# Editing an antibody Fv against a single-stranded DNA-binding protein

The target is a single-stranded DNA-binding protein from Sciscionella: MNQTVLTVVGNVATDPVLRKTAEQIPVANFRLASTERRFDKELGQWVDGDTLFIAVTSWRKLAERVGETLRTGDPVVVTGKIVTKSFEHEGNMRTVTEMTGYAIGPNIARCSVTVRRANHELEPVEWVPEVAA

The starting binder is an antibody Fv: VH: EVQLQESGPSLVKPSQTLSLTCSVTGDSITRLFLSWIRKFPGNKLEYMGYIFLEGNTDYHPSLKSRISITRDTSKNQHYLQLSSVTTEDTATYYCANIDGDYWGEGTLVTVSA VL: DIVLTQSPATLSVTPGDSVSLSCRASQSVSSRLHWYQQKSHESPRLLIKYASALESGIPSRFSGSGSGTDFTLSINSVETEDFGMYFCQQGLELPYTFGGGTKLEIK

The predicted pose of the binder on its target:
Amino acid sequence: MNQTVLTVVGNVATDPVLRKTAEQIPVANFRLASTERRFDKELGQWVDGDTLFIAVTSWRKLAERVGETLRTGDPVVVTGKIVTKSFEHEGNMRTVTEMTGYAIGPNIARCSVTVRRANHELEPVEWVPEVAA
Amino acid sequence: EVQLQESGPSLVKPSQTLSLTCSVTGDSITRLFLSWIRKFPGNKLEYMGYIFLEGNTDYHPSLKSRISITRDTSKNQHYLQLSSVTTEDTATYYCANIDGDYWGEGTLVTVSA
Amino acid sequence: DIVLTQSPATLSVTPGDSVSLSCRASQSVSSRLHWYQQKSHESPRLLIKYASALESGIPSRFSGSGSGTDFTLSINSVETEDFGMYFCQQGLELPYTFGGGTKLEIK
């Protein structure tokens, strides 16, 4: 019930890696970098602020599209569920914040996009149970 | 500038475990997708496996039962272990990032009695 | 695994000639086809990514084209430093695979 969903605007930081699970389910992983911009009054210009790096996982058709489409540097908007996982590594507790992307698109404020539209009959999007957990 | 350098034994006996180290300078291995690739005699290249930025691994299916890729982020090092080697594992072994723009010099490993 | 078939296996040319190297994939790899050069005693060097994007520092005499299953690397006016092995690699889906290579050699 209390899952955390957010939207991150940024750039693809690593080329997506697409693979299939033992059940032949596509999964793709990439890192997303989101750098804040602030206006510096002394310089009279916008400068970079803090950066968020987050690993994004996508599944099924979205994963296949990610693998075929996204490249390092691409400006994107990602909406998804995030969690922080803890595990022991090399004798220390480590944490990692991960994101499962539900929707991923180009940030059209930062690029030109041509959309290839489907036929007038759209297929239903199958709801994925792991998103509900 | 990022530099990768492989090190380890050049001769390994059959049935032993091949162990190689990739030392990285110029960037943290937590920001690089690193992989191991080998080149057989006859110029065949094979992607062996890689380690995700979070530390998870994915291995070539033909090697999965005998390969291990690990890292030590405090030493900025990336490791390959290949168990139960045979003469068919004789190859030049490279570490590289998955984007393909940084490669180590490669190290020839011969598996021979 | 996605199999990449490169042809010809060997090209013998004179400096100044223009050549084309072929790579055919067993299934579509979209535009996720990359080209490497490897000279004797050197590591592979990335030339072209995404079928046609020339990497920084690579001479403009190199170019790439294609999508789906059929890809071409072209070298306009081969120079003596260009002789060596050329490999294509698919980067769409793990496990990534390489073609068998084309040897470019002096005639």

The site includes target D15 to K20, running from a loop into a strand, and G67 to T72, running from a helix into a loop, along with R31, H89 and E90. Binder residues are marked heavy or light, and all others are the target's. Numbering is sequential along each chain, not by an antibody scheme.

No experiment stands behind these structures or binding outcomes; both are computed predictions. Each mutant is compared with the parent sequence, the best design so far.

## Mutant 1

Problem: Do heavy F33Y (CDR-H1), heavy L53N (CDR-H2) and light R32T (CDR-L1) hurt predicted binding?

Solution: Yes, badly. In the parent, heavy F33 rests against T14 and V17, heavy L53 meets R31, and light R32 hydrogen-bonds to the backbone from G67 to L70. Threonine is probably too short to make those bonds, but the mutant cannot be placed reliably and any of the edits could be responsible.

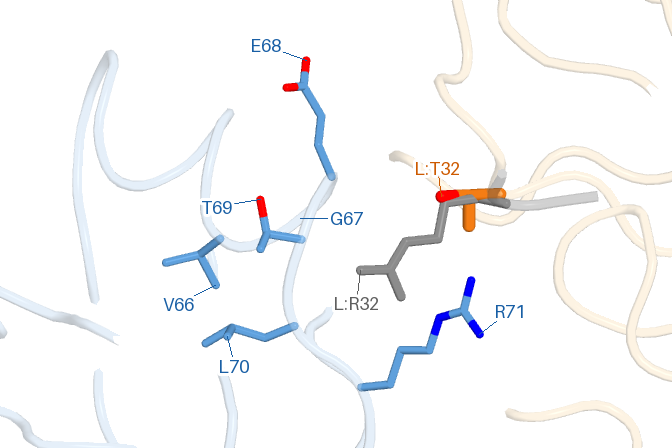
Light R32T beside target V66 to R71, with the old side chain gray, the new one orange and target residues blue. Throughout, dashed lines are the polar contacts of just the one model drawn; only those that persist from model to model count as bonds in the text.

## Mutant 2

Problem: Estimate whether light R32Y with the framework edit light K49L improves, impairs or maintains binding.

Solution: It likely impairs binding severely. Leucine cannot keep light K49's salt bridge to D15, and tyrosine may fit poorly where arginine meets the target backbone. With no dependable model of the complex, these causes remain inferences.

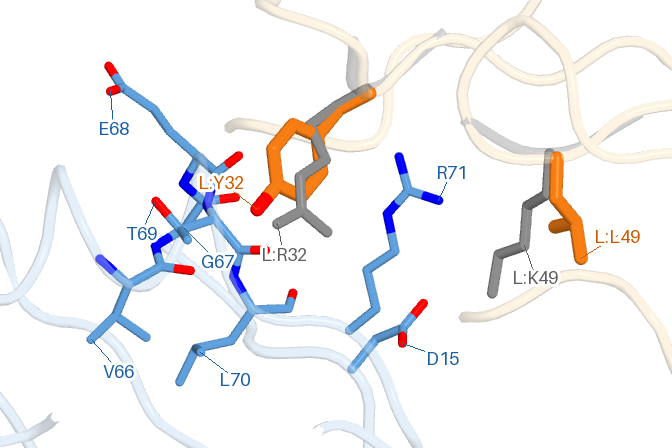
Light R32Y and K49L, overlaid on the parent's pose, near target D15 and V66 to R71.

## Mutant 3

Problem: Light S30G, R32S and L94Y would impair recognition of the target. True?

Solution: True, predicted recognition falls sharply. In the parent, light S30 touches E68, while light L94 in CDR-L3 lies against V17 and R19 and forms a backbone hydrogen bond with L18. The mutant finds no convincing position. All the mutants so far replace light R32, which makes it a suspect, though none isolates it.

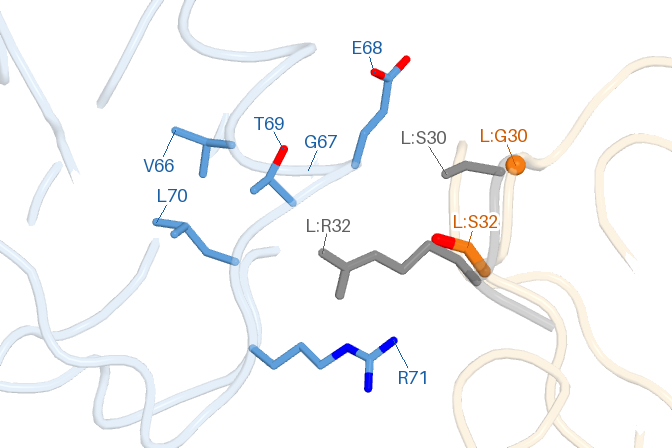
Light R32S and S30G, overlaid on the parent's pose, beside target V66 to R71.

## Mutant 4

Problem: Does light R32K alone hurt predicted binding?

Solution: No, it helps, and this becomes the parent sequence. Lysine keeps the backbone hydrogen bonds to G67 and L70 without arginine's close approach to the positive R71. Light Y50 also settles against D15. Helix ends often expose carbonyl oxygens that suit a positive donor, and lysine plausibly serves them with less repulsion.

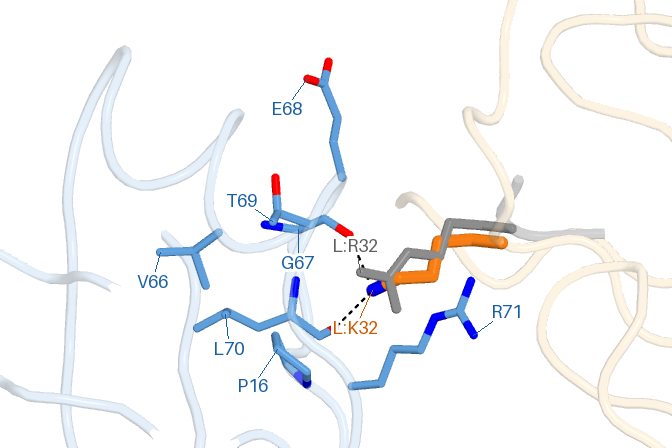
Light R32K with target P16 and V66 to R71.

## Mutant 5

Problem: Estimate whether heavy E54N (CDR-H2) with light L92H (CDR-L3) improves, impairs or maintains binding.

Solution: It likely impairs binding greatly. Heavy E54 only grazes F87 and H89, whereas asparagine contacts V96 and hydrogen-bonds to E98. Light H92 touches E68 as leucine does, although light S30 loses its own contact there. These changes do not explain so large a drop.

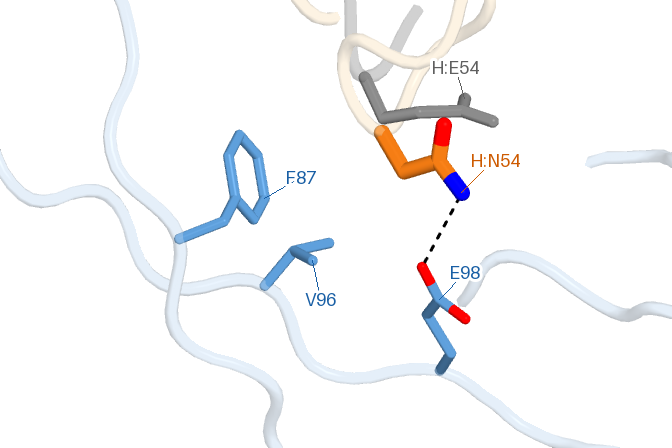
Heavy E54N with target F87, V96 and E98.

## Mutant 6

Problem: Heavy G55A, in CDR-H2, would impair recognition. True?

Solution: Not true; predicted recognition stays about steady. Glycine hardly reaches H89, while alanine and its neighbour heavy E54 both lean on F87. The extra contact brings no clear benefit, so the edit is not kept.

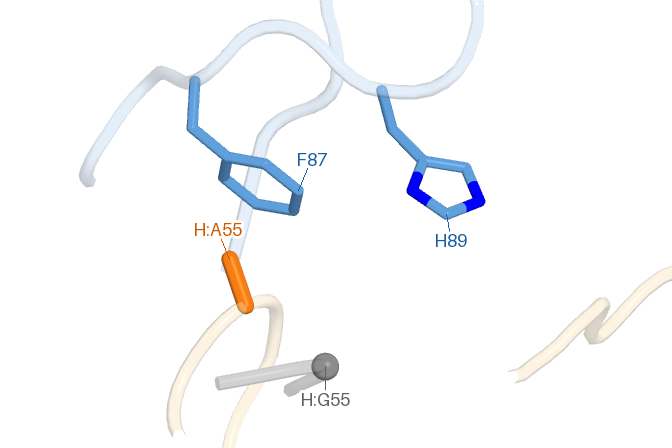
Heavy G55A near target F87 and H89.

## Mutant 7

Problem: Do heavy L53P and light E93L (CDR-L3) hurt predicted binding?

Solution: No, together they help, and both carry forward. Proline gives up heavy L53's contact with R31. Light L93 keeps glutamate's contact with L18 and extends to R19. A nonpolar side chain may better suit L18 and the carbon stem of R19, or proline may stiffen its loop; the pair shares the credit.

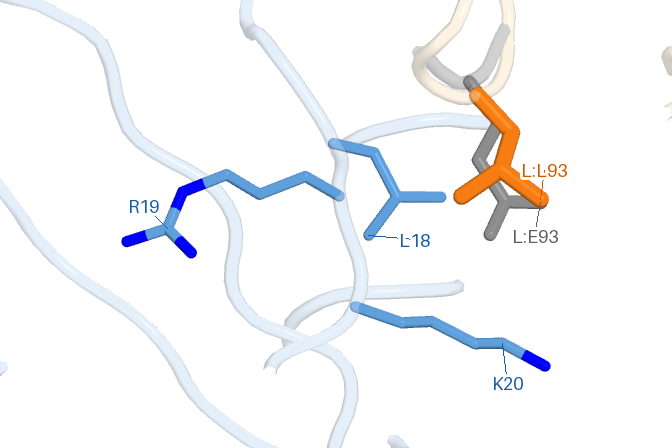
Light E93L beside target L18, R19 and K20.

## Mutant 8

Problem: Estimate whether combining heavy D58Y (CDR-H2), heavy I98N (CDR-H3) and light S31D (CDR-L1) improves, impairs or maintains binding.

Solution: It likely improves binding, and all three edits enter the parent sequence. Light D31 forms a salt bridge with R71, which serine scarcely reaches. Heavy Y58 trades a salt bridge with R19 for packing against it. Heavy N98 gives up isoleucine's contact with V17, and light K32 loses its bond to G67. The new charge pair may outweigh these losses, but it is not tested alone.

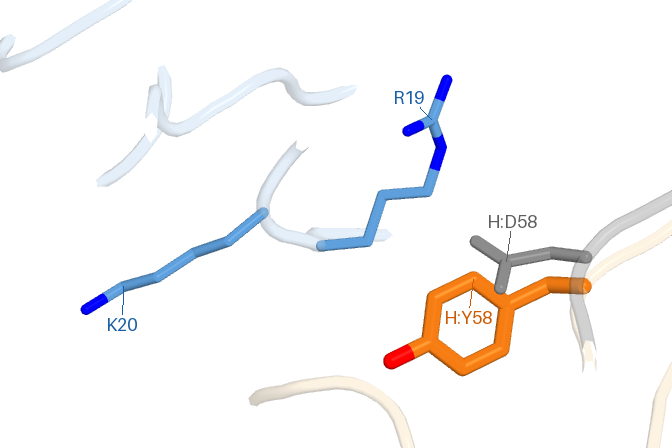
Heavy D58Y beside target R19 and K20.

## Mutant 9

Problem: Light K32N with light Y50D (CDR-L2) would impair recognition. True?

Solution: True, predicted recognition is far poorer. In the parent, light K32 now bonds to the backbone of E68 and L70, while light Y50 hydrogen-bonds to D15 and lies against R71. Both replacements engage only R71, asparagine by a hydrogen bond and aspartate by a salt bridge. Apparently, more bonds to this arginine cannot make up for those lost elsewhere.

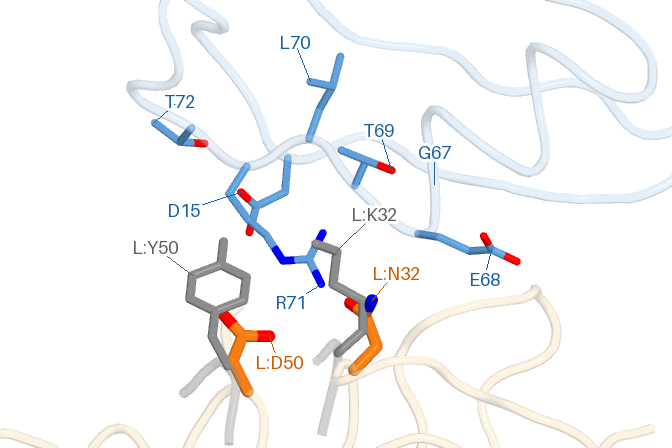
Light K32N and Y50D with target D15 and G67 to T72.

## Mutant 10

Problem: Do heavy F52L (CDR-H2), light Y50F and light Y96T (CDR-L3) hurt predicted binding?

Solution: Yes, greatly. Light F50 still meets R71 but lacks the hydroxyl that bonds to D15. Heavy L52 loses phenylalanine's contact with V17, and light T96 loses tyrosine's faint touch on P16 and V17. Light L94 also leaves V17, and heavy Y58 leaves R19, suggesting a general loosening along the strand.

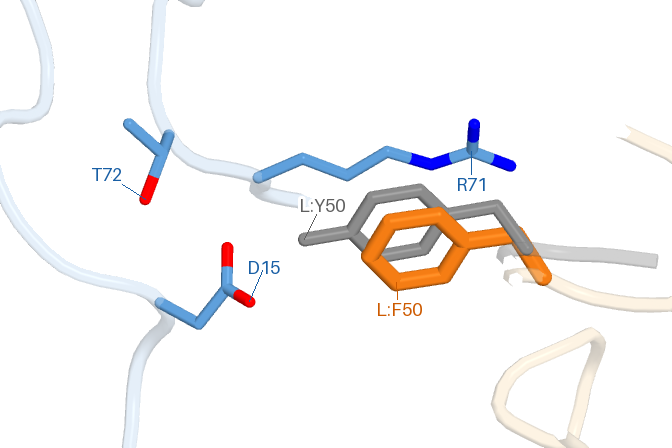
Light Y50F with target D15, R71 and T72.

## Mutant 11

Problem: Estimate whether heavy Y58R with light L94I improves, impairs or maintains binding.

Solution: It likely impairs binding. Light I94 preserves leucine's contacts, but heavy R58 puts a positive charge beside R19. Repulsion is a plausible cause, although isoleucine's shape could also matter. Elsewhere, heavy E54 gains a salt bridge to R31, and heavy R71 nears the like-charged target R94.

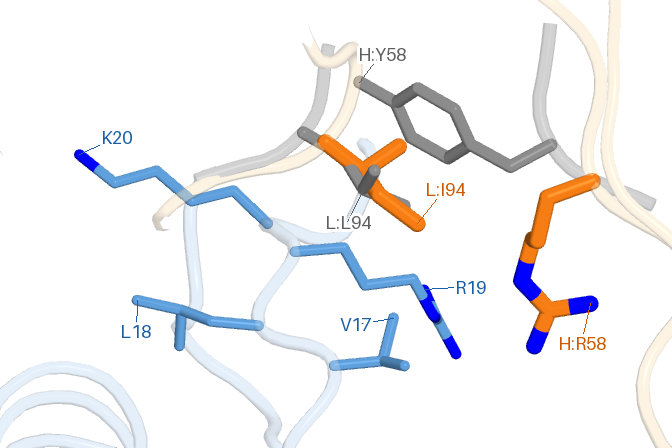
Light L94I and heavy Y58R along target V17 to K20.

## Mutant 12

Problem: Light Y96G alone would impair recognition. True?

Solution: True, recognition is predicted to weaken. The tyrosine only brushes P16 and V17, and glycine makes no lasting contact. Heavy P53 and E54 even gain contacts with R31, so the contacts explain little. The ring may support the neighbouring loops, or glycine may make CDR-L3 too flexible.

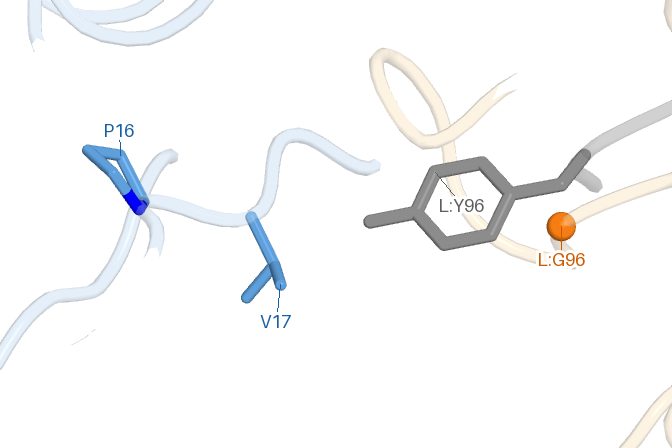
Light Y96G near target P16 and V17.

## Mutant 13

Problem: Do heavy F33Y, Y58D and D99S (CDR-H3) hurt predicted binding?

Solution: No, it is essentially unchanged, and the parent sequence stays. Heavy Y33 adds T14 to its contact with V17, heavy D58 restores the salt bridge to R19, and heavy S99 removes a negative charge near D15. Each looks favourable, so the contacts do not explain why nothing is gained.

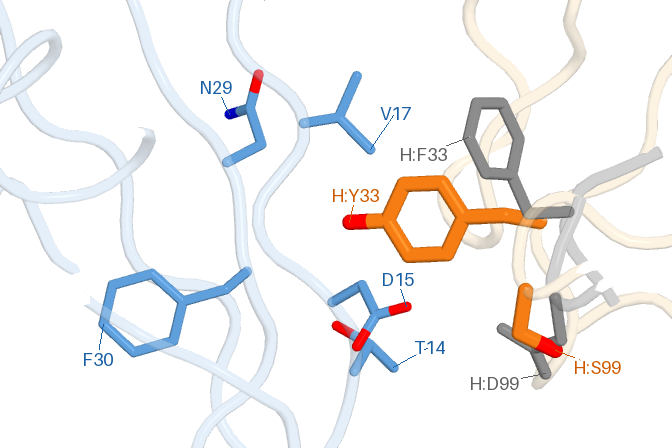
Heavy F33Y and D99S with target T14, D15, V17, N29 and F30.

## Mutant 14

Problem: Estimate whether combining heavy Y58E, light K32T and light Y50W improves, impairs or maintains binding.

Solution: It likely impairs binding. Heavy E58 gains a salt bridge to R19, but light T32 loses lysine's backbone bonds and merely skims G67. Light W50 covers R71 without bonding to D15. Light K49 also loses its salt bridge to D15, and light S30 its bond to E68. These losses probably outweigh the gain.

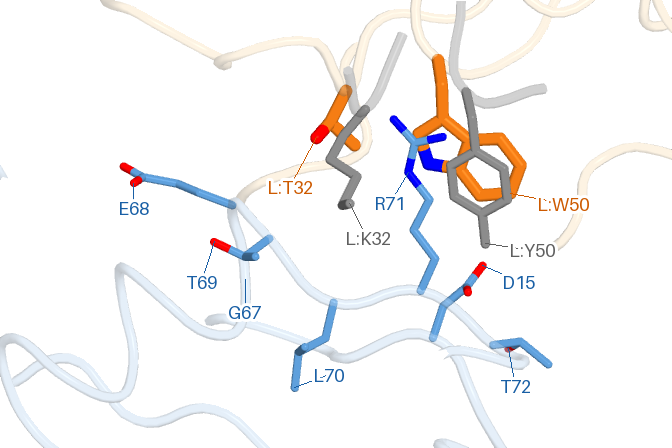
Light K32T and Y50W with target D15 and G67 to T72.

## What this target wants

The best design is mutant 8: VH: EVQLQESGPSLVKPSQTLSLTCSVTGDSITRLFLSWIRKFPGNKLEYMGYIFPEGNTYYHPSLKSRISITRDTSKNQHYLQLSSVTTEDTATYYCANNDGDYWGEGTLVTVSA VL: DIVLTQSPATLSVTPGDSVSLSCRASQSVSDKLHWYQQKSHESPRLLIKYASALESGIPSRFSGSGSGTDFTLSINSVETEDFGMYFCQQGLLLPYTFGGGTKLEIK

It carries heavy L53P, D58Y and I98N with light S31D, R32K and E93L, and its predicted binding is far better than the starting design's.

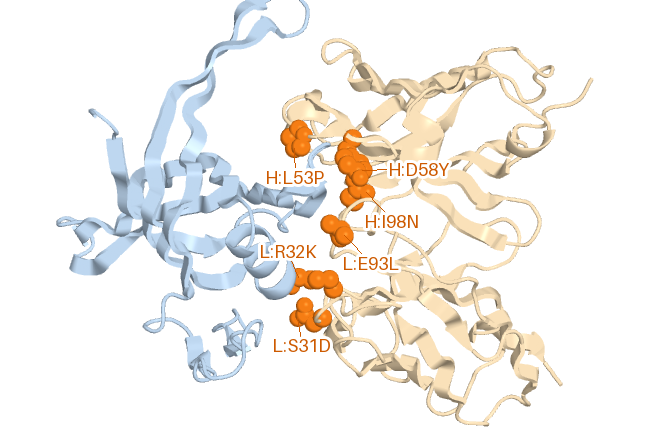
The final complex, with the target pale blue, the binder pale orange and side chains that differ from the start as orange spheres.

At the end of the target helix, the predictions favor a long, positive hydrogen-bond donor at light 32, with lysine ahead of arginine in a direct comparison. Nearby, they favor aspartate at light 31 facing R71, lysine at light 49 facing D15, and tyrosine at light 50 reaching both, though this evidence comes from combined edits.

Along the V17 to R19 strand, they favor nonpolar and aromatic cover: leucines at light 92 to 94 and rings at heavy 33 and 52. Heavy 58 appears to accept tyrosine or aspartate. Light Y96 is worth keeping despite its slight contact.

The predictions argue against short or aromatic side chains at light 32, losing the bonds to D15, and placing a positive charge beside R19, each seen alongside other edits. Extra contacts toward F87 or E98 bring no evident gain in predicted binding.